The target is ribosome-binding factor A from Thiotrichaceae.

Target sequence: MPKEFSRTQRVKELIQRELAYLIQRELGDSHLGLITISAVEMSSDLKEARVYITVLESRTPIEQTVQALNDAAGLLRHHLSQRLTLRMTPRLQFVYDSSLEAGNRLLALIDSIKSDNHNS

Starting nanobody, numbered sequentially along the chain: DVQLQESGGGLVQAGGSLRLSCAASGSIDDFLSLGWWRQAPGKEREFVARINFNRRPFLADSVKGRFTISIDSAENTLALQMNRLKPEDTAVYYCFAYRYNLYWGQGTQVTVSS

Predicted starting complex, target first:
């Protein structure tokens, strides 16, 4: 049925929403800048999540930010498991999304507000 | 589906003050972070200020001590109070809001004459 892919997409969206909150709660007052999630990719068994991030206003080398997130991955997973009703909470790996650092990315995000129902 | 609308821009003499507002179509308390960026002619966009959901502000070094960022939950607006304005503050000011995606306003012009 045409709804099978939407189940996986809904899990990705749920994880992205809850994890965005948790990252801001745990790391949002640090010198790392505003960390945003651009995408979540799941393994087929839903046990692994690769979380792509970018950073607004960064004053810290991006490698430091990614390391801080991965150092906190266990804590973040723990909090995520308490907020979700999923049978299994995926292990988290944070990766910088270099495709969003292009000079026109801010303008593209502004344009996407007009059709924001399906951000990818 | 979130709409942001800036207001309060205009022309002001150096040393003067302006207050920018950003109205959101949803509850402003649902966002994790809100803030302002600006773009001067011929320059790249630069961060001005943001405020996190716990109301903690972060400001760029170039505006610390002169600008104040705040949320007015009763008016459902984000505000930027800009004091002791300099010609270098001339730019289009953009409101942004972050929940699980970034949302941007269309900008309001601030011009500071010498």
């Amino acid at each position: 049925m045409p709804k099978e892919f939407s189940r996986t997409q809904r899990v990705k969206e749920l994880i992205q929403r809850e994890l965005a909150y948790l990252i801001q709660r745990e790391l949002g007052d640090s010198h790392l800048g505003l960390i945003t999630i651009s995408a979540v990719e799941m393994s087929s068994d839903l046990k692994e999540a690769r979380v792509y991030i970018t950073v607004l206003e960064s004053r810290t080398p991006i490698e430091q930010t990614v390391q801080a997130l991965n150092d906190a991955a266990g804590l973040l997973r723990h909090h995520l498991s308490q907020r979700l009703t999923l049978r299994m909470t995926p292990r988290l790996q944070f990766v910088y999304d270099s495709s969003l650092e292009a000079g026109n990315r801010l303008l593209a995000l502004i344009d996407s507000i007009k059709s924001d129902n399906h951000n990818s | 589906d979130v709409q942001l609308q800036e207001s309060g821009g205009g022309l002001v003499q150096a040393g003067g003050s302006l207050r920018l507002s950003c109205a959101a179509s949803g509850s402003i308390d649902d966002f994790l972070s809100l803030g302002w960026w600006r773009q001067a002619p011929g320059k790249e966009r630069e961060f001005v200020a943001r405020i996190n959901f716990n109301r903690r502000p972060f400001l760029a070094d170039s505006v610390k001590g002169r600008f104040t960022i705040s949320i007015d939950s009763a008016e459902n607006t984000l505000a930027l109070q800009m004091n002791r304005l300099k010609p270098e503050d001339t730019a289009v000011y953009y409101c942004f809001a972050y929940r699980y995606n970034l949302y941007w306003g269309q900008g309001t012009q601030v011009t500071v004459s010498s």

All structures and binding outcomes here are computed, not measured.

With F31L, the binder is expected to bind about as tightly as before. Neither phenylalanine nor leucine keeps a steady hold on the target from this CDR1 position, although the binder's Y98 picks up a contact with target Q24. The starting sequence remains the template, the best design so far and the one on which swaps are made.

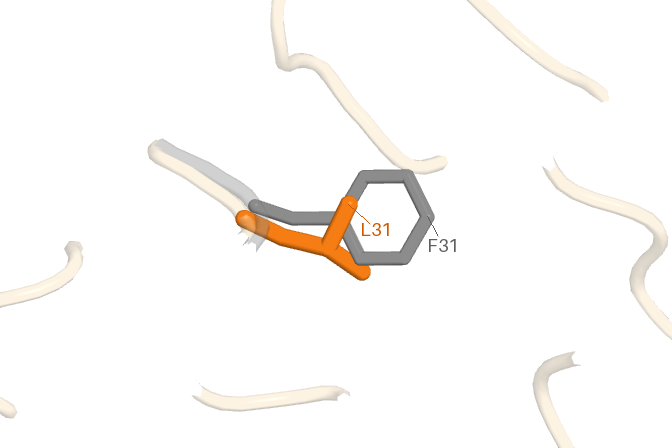
F31L, with the old side chain in gray and the new one in orange; target residues, blue in close-ups, are too distant to appear here. Dashes in these pictures mark polar contacts in a single prediction; the text counts only contacts that most of the models share.

When S33Y is applied, the predicted grip on the target weakens sharply. The template's small CDR1 serine sits against L34, on a strand of the target, whereas the tyrosine design cannot be placed with confidence. A bulky ring probably has no room there, and the serine stays.

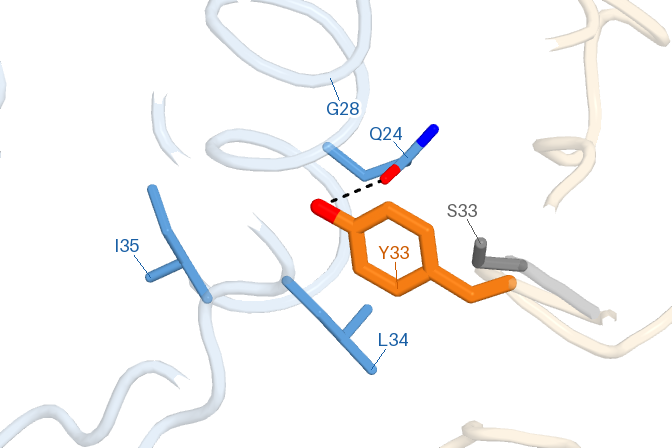
S33Y beside target residues Q24, G28, L34 and I35.

When S33T, N54D and Y103M enter the template together, predicted binding declines. Threonine 33 still meets target L34, but the binder shifts and its Y98 loses touch with that leucine. In CDR2, N54 only grazes target D29, and the aspartate replacing it brings two negative charges close together. Binder position 103 has no lasting contact either way. Crowding and repulsion are both plausible, but this design cannot separate them, and none of the swaps is kept.

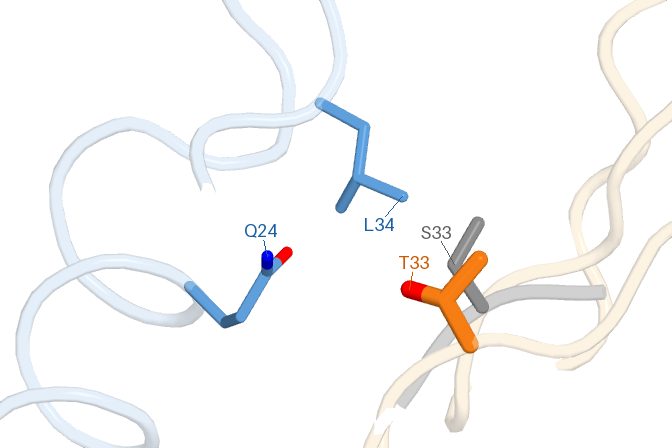
S33T with target residues Q24 and L34.

As for R50K, F58Y and Y103M together, predicted binding drops steeply. In the template's CDR2, R50 lies against target L34 and forms a salt bridge with target E57, while F58 rests on target D29. The new design has no reliable binding position. Lysine's shorter reach or tyrosine's added hydroxyl could upset this patch, though no single swap can be blamed. The template stands.

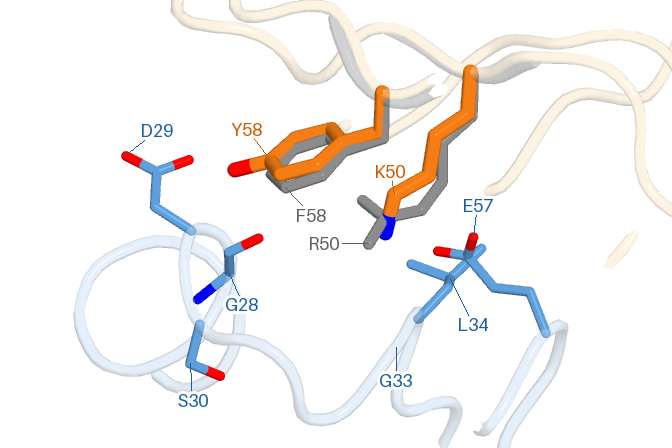
R50K and F58Y laid onto the template's pose, near target residues including D29, L34 and E57.

The Y98T design is predicted to bind far less strongly than the template. Y98, in CDR3, spans target A20, L34 and T36 and hydrogen-bonds to the backbone of target I37. With threonine, no convincing complex emerges. It also carries a hydroxyl, but is probably much too short to bridge the target's helix and strand as tyrosine does. Y98 stays.

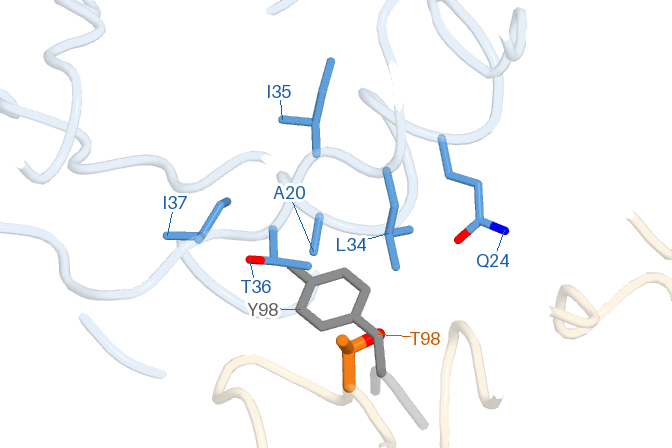
Y98T among target residues A20, Q24, L34, I35, T36 and I37.

F96D is expected to weaken the complex greatly. The template's F96, also in CDR3, presses against target L34, and the aspartate design finds no dependable fit. The swap removes a hydrophobic contact and would put a charge next to a leucine, which offers nothing to replace the water it sheds. That likely explains the loss, and the swap is dropped.

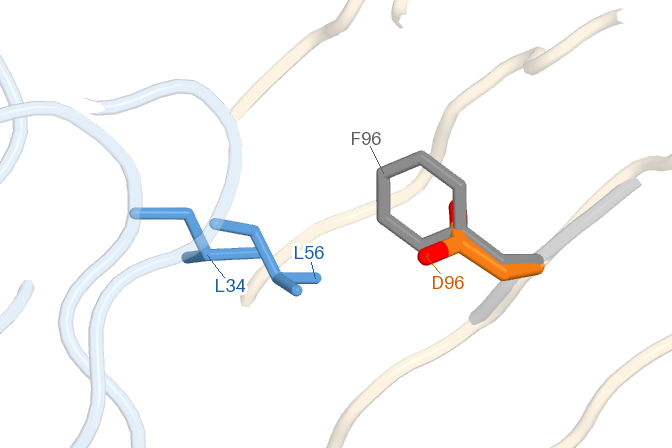
F96D laid onto the template's pose, with target residues L34 and L56.

With N101R, the binder is expected to hold on about as tightly as the template. Asparagine and arginine alike only brush target Q16 from CDR3, so the added charge seems to find no partner. A new contact between binder F96 and target L56 brings no clear benefit, and the template is unchanged.

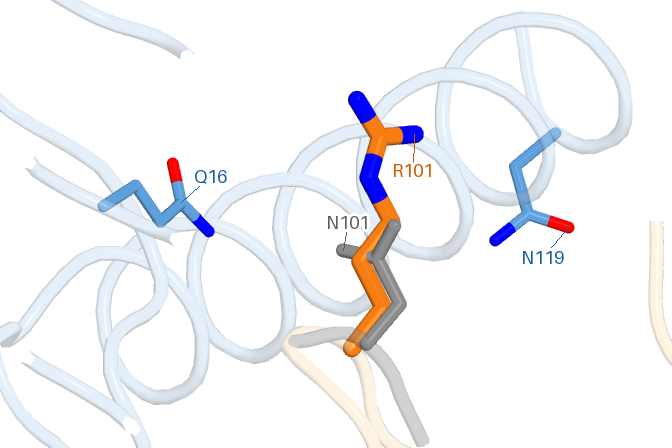
N101R with target residues Q16 and N119.

When Y100S is applied, modelled binding persists much as before. Both versions of this CDR3 residue lie against target R17 and hydrogen-bond to target Q16 through their own backbone. A backbone bond needs no particular side chain, which may be why the ring is dispensable here. With nothing gained, the template keeps Y100.

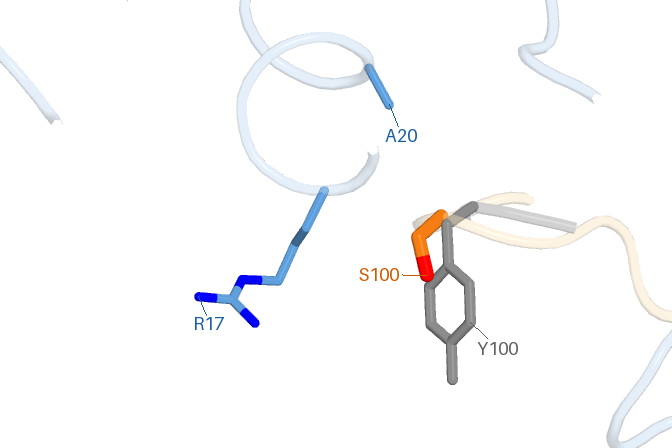
Y100S next to target residues R17 and A20.

When F96M is introduced into the template, predicted binding improves. Methionine touches target L34 just as phenylalanine does, so the contacts alone do not explain the gain. One reading, which also fits the aspartate result, is that the site needs a hydrophobic side chain and a flexible one settles in better than a rigid ring. The F96M design becomes the template.

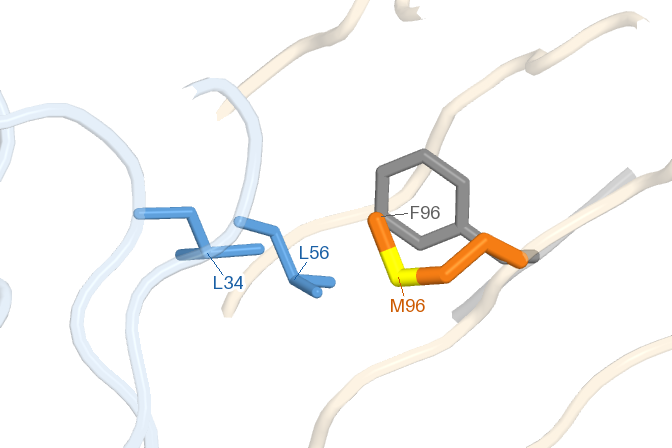
F96M with target residues L34 and L56.

For F53L, predicted binding stays about where it is. In the current template, this CDR2 phenylalanine leans on Q24 and R25 of the target's helix, while leucine leans on target Y21 instead. Trading one part of the helix surface for another appears to come out even, and the template does not change.

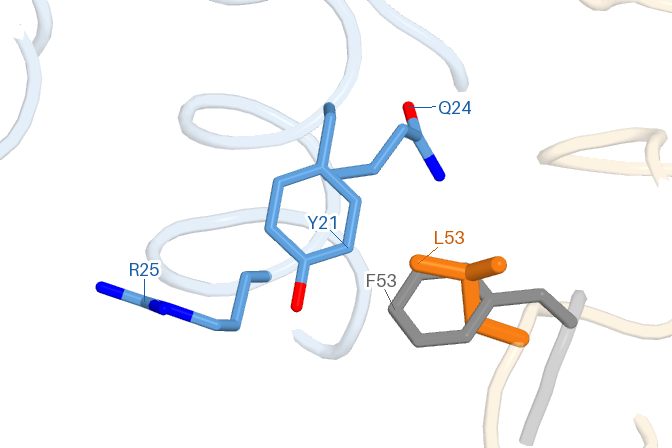
F53L alongside target residues Y21, Q24 and R25.

The design combining R56N, Y98N and L102R is predicted to bind far more weakly than the template. The swaps remove the arginine that pairs with target D29, the tyrosine that reaches target A20, T36 and the I37 backbone, and the leucine that meets target L56. The resulting complex is too uncertain to show what replaces those contacts. Given Y98T, losing the tyrosine could be enough, though a new charge beside target L56 may also hurt. All three swaps are discarded.

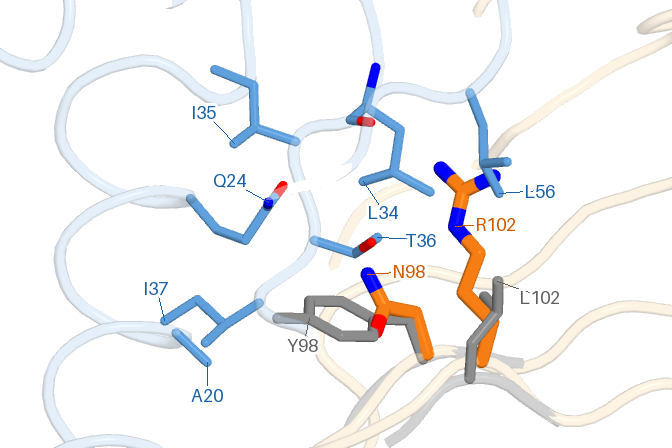
Y98N and L102R laid onto the template's pose, with target residues including A20, T36, I37 and L56.

N101S is expected to leave the strength of the complex essentially unchanged. Serine skims target Q16 as lightly as asparagine does. Together with the arginine result, this suggests a position on the rim of the interface, where size and charge matter little. The template keeps N101.

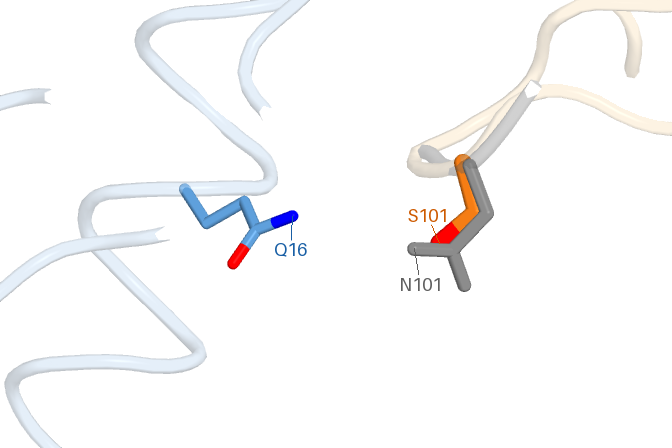
N101S near target residue Q16.

With N52S, the binder is expected to bind more tightly. The template's CDR2 asparagine hydrogen-bonds to D29 and to the backbone of G28, both in a loop of the target. Serine keeps only the bond to D29, but the binder's nearby N54 now settles against that same aspartate. The shorter side chain may let the two loops fit more closely, which would outweigh the lost bond. N52S joins F96M in the template.

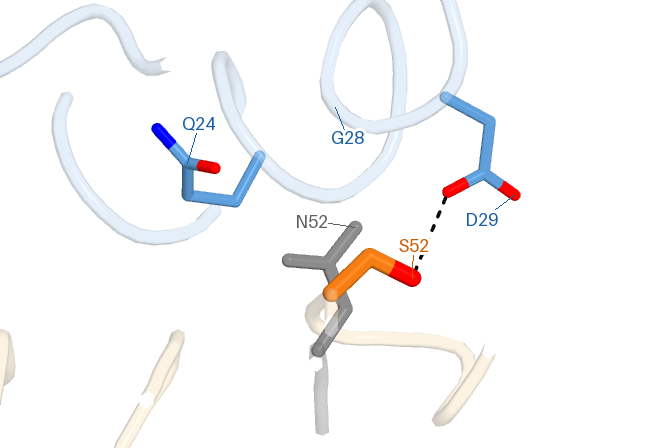
N52S with target residues Q24, G28 and D29.

When F58Q is applied, the predicted hold on the target weakens. The binder's phenylalanine rests on target D29, whereas glutamine makes only glancing contact with target G28, S30 and E57. Binder N54 also loses its packing against D29. The broad ring probably helps seat the target's loop against CDR2 in a way that a flexible polar chain cannot, and F58 stays.

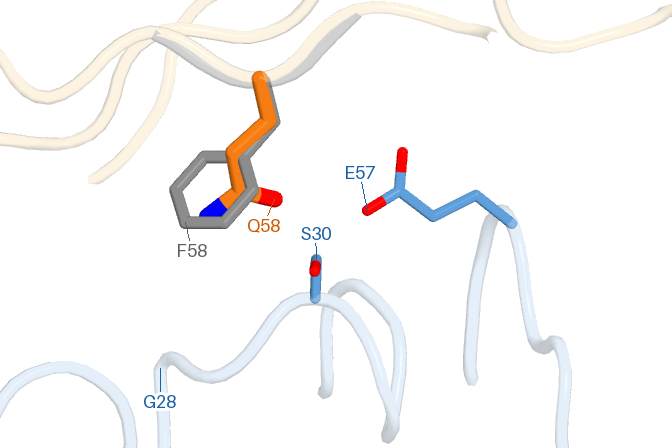
F58Q, with the template laid onto the new pose, near target residues G28, S30 and E57.

When R99D goes into the template, predicted binding holds roughly steady. This CDR3 arginine scarcely reaches target A20, and the aspartate makes no consistent contact. Even a charge reversal seems to matter little for a side chain so loosely involved. The swap is not carried forward.

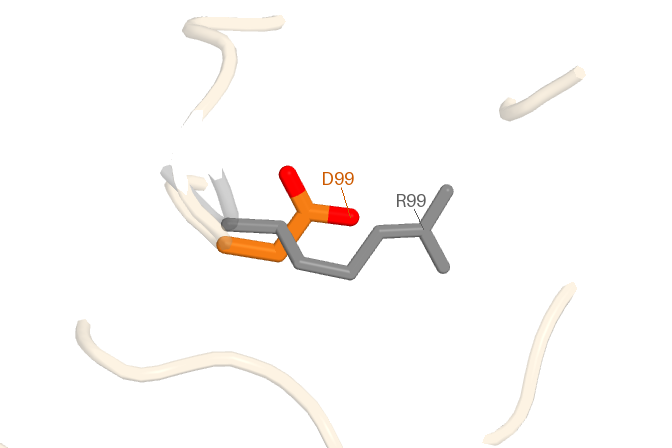
R99D, with no target residue close enough to be drawn.

For F53L, R56K and P57L together, predicted binding goes up. All three lie in CDR2. Leucine 53 covers target Y21, Q24 and R25, as phenylalanine does in this template. Lysine 56 lies against target D29 without the salt bridge that arginine makes, and binder position 57 has no steady contact before or after. These contacts do not explain the improvement. Replacing proline might let the loop adjust, and F53L alone is neutral in an earlier template, but no single swap can take the credit. All three are kept.

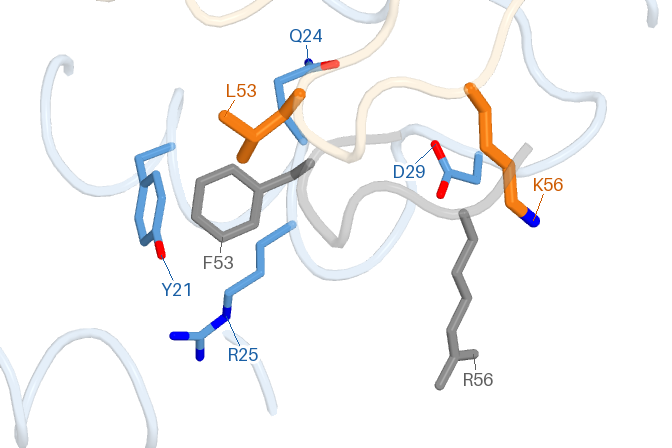
F53L and R56K with target residues Y21, Q24, R25 and D29.

That design is the best overall. It carries N52S, F53L, R56K, P57L and F96M, has a confidently modelled interface, and is predicted to bind far better than the starting nanobody.

Final sequence: DVQLQESGGGLVQAGGSLRLSCAASGSIDDFLSLGWWRQAPGKEREFVARISLNRKLFLADSVKGRFTISIDSAENTLALQMNRLKPEDTAVYYCMAYRYNLYWGQGTQVTVSS

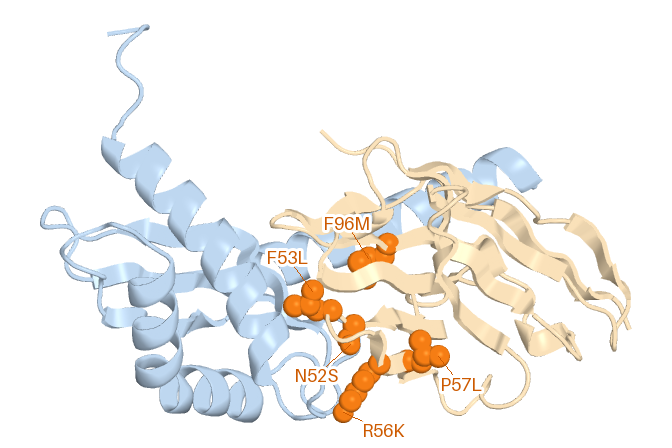
The whole final complex, with the target in pale blue, the binder in pale orange and the side chains that differ from the start as orange spheres.

The predictions favor a binder that fits closely around target L34. On the binder, that means a small residue at 33, a hydrophobic one at 96, with methionine ahead of phenylalanine, and tyrosine at 98 to reach from the target's helix to the backbone of its I37. Binder R50 also borders that leucine and is safest left alone, although it is only ever swapped in combination. Nearby, the binder's W37, L102 and W104 give target L56 hydrophobic surroundings.

The other focus is target D29, where the predictions favor serine at binder position 52, a neutral hydrogen-bonding asparagine at 54 and phenylalanine at 58. The best design keeps a positive residue at 56, but manages without a salt bridge there. Along the target's helix, binder L32 and either leucine or phenylalanine at 53 supply the packing, while position 100 bonds through its backbone and accepts serine. Binder positions 31, 99 and 101 tolerate the swaps tried.

The predictions argue against bulk at binder position 33, a negative charge at 96, a short side chain at 98 and glutamine in place of the ring at 58. Less certainly, they also discourage an acid facing target D29 or a charge facing target L56.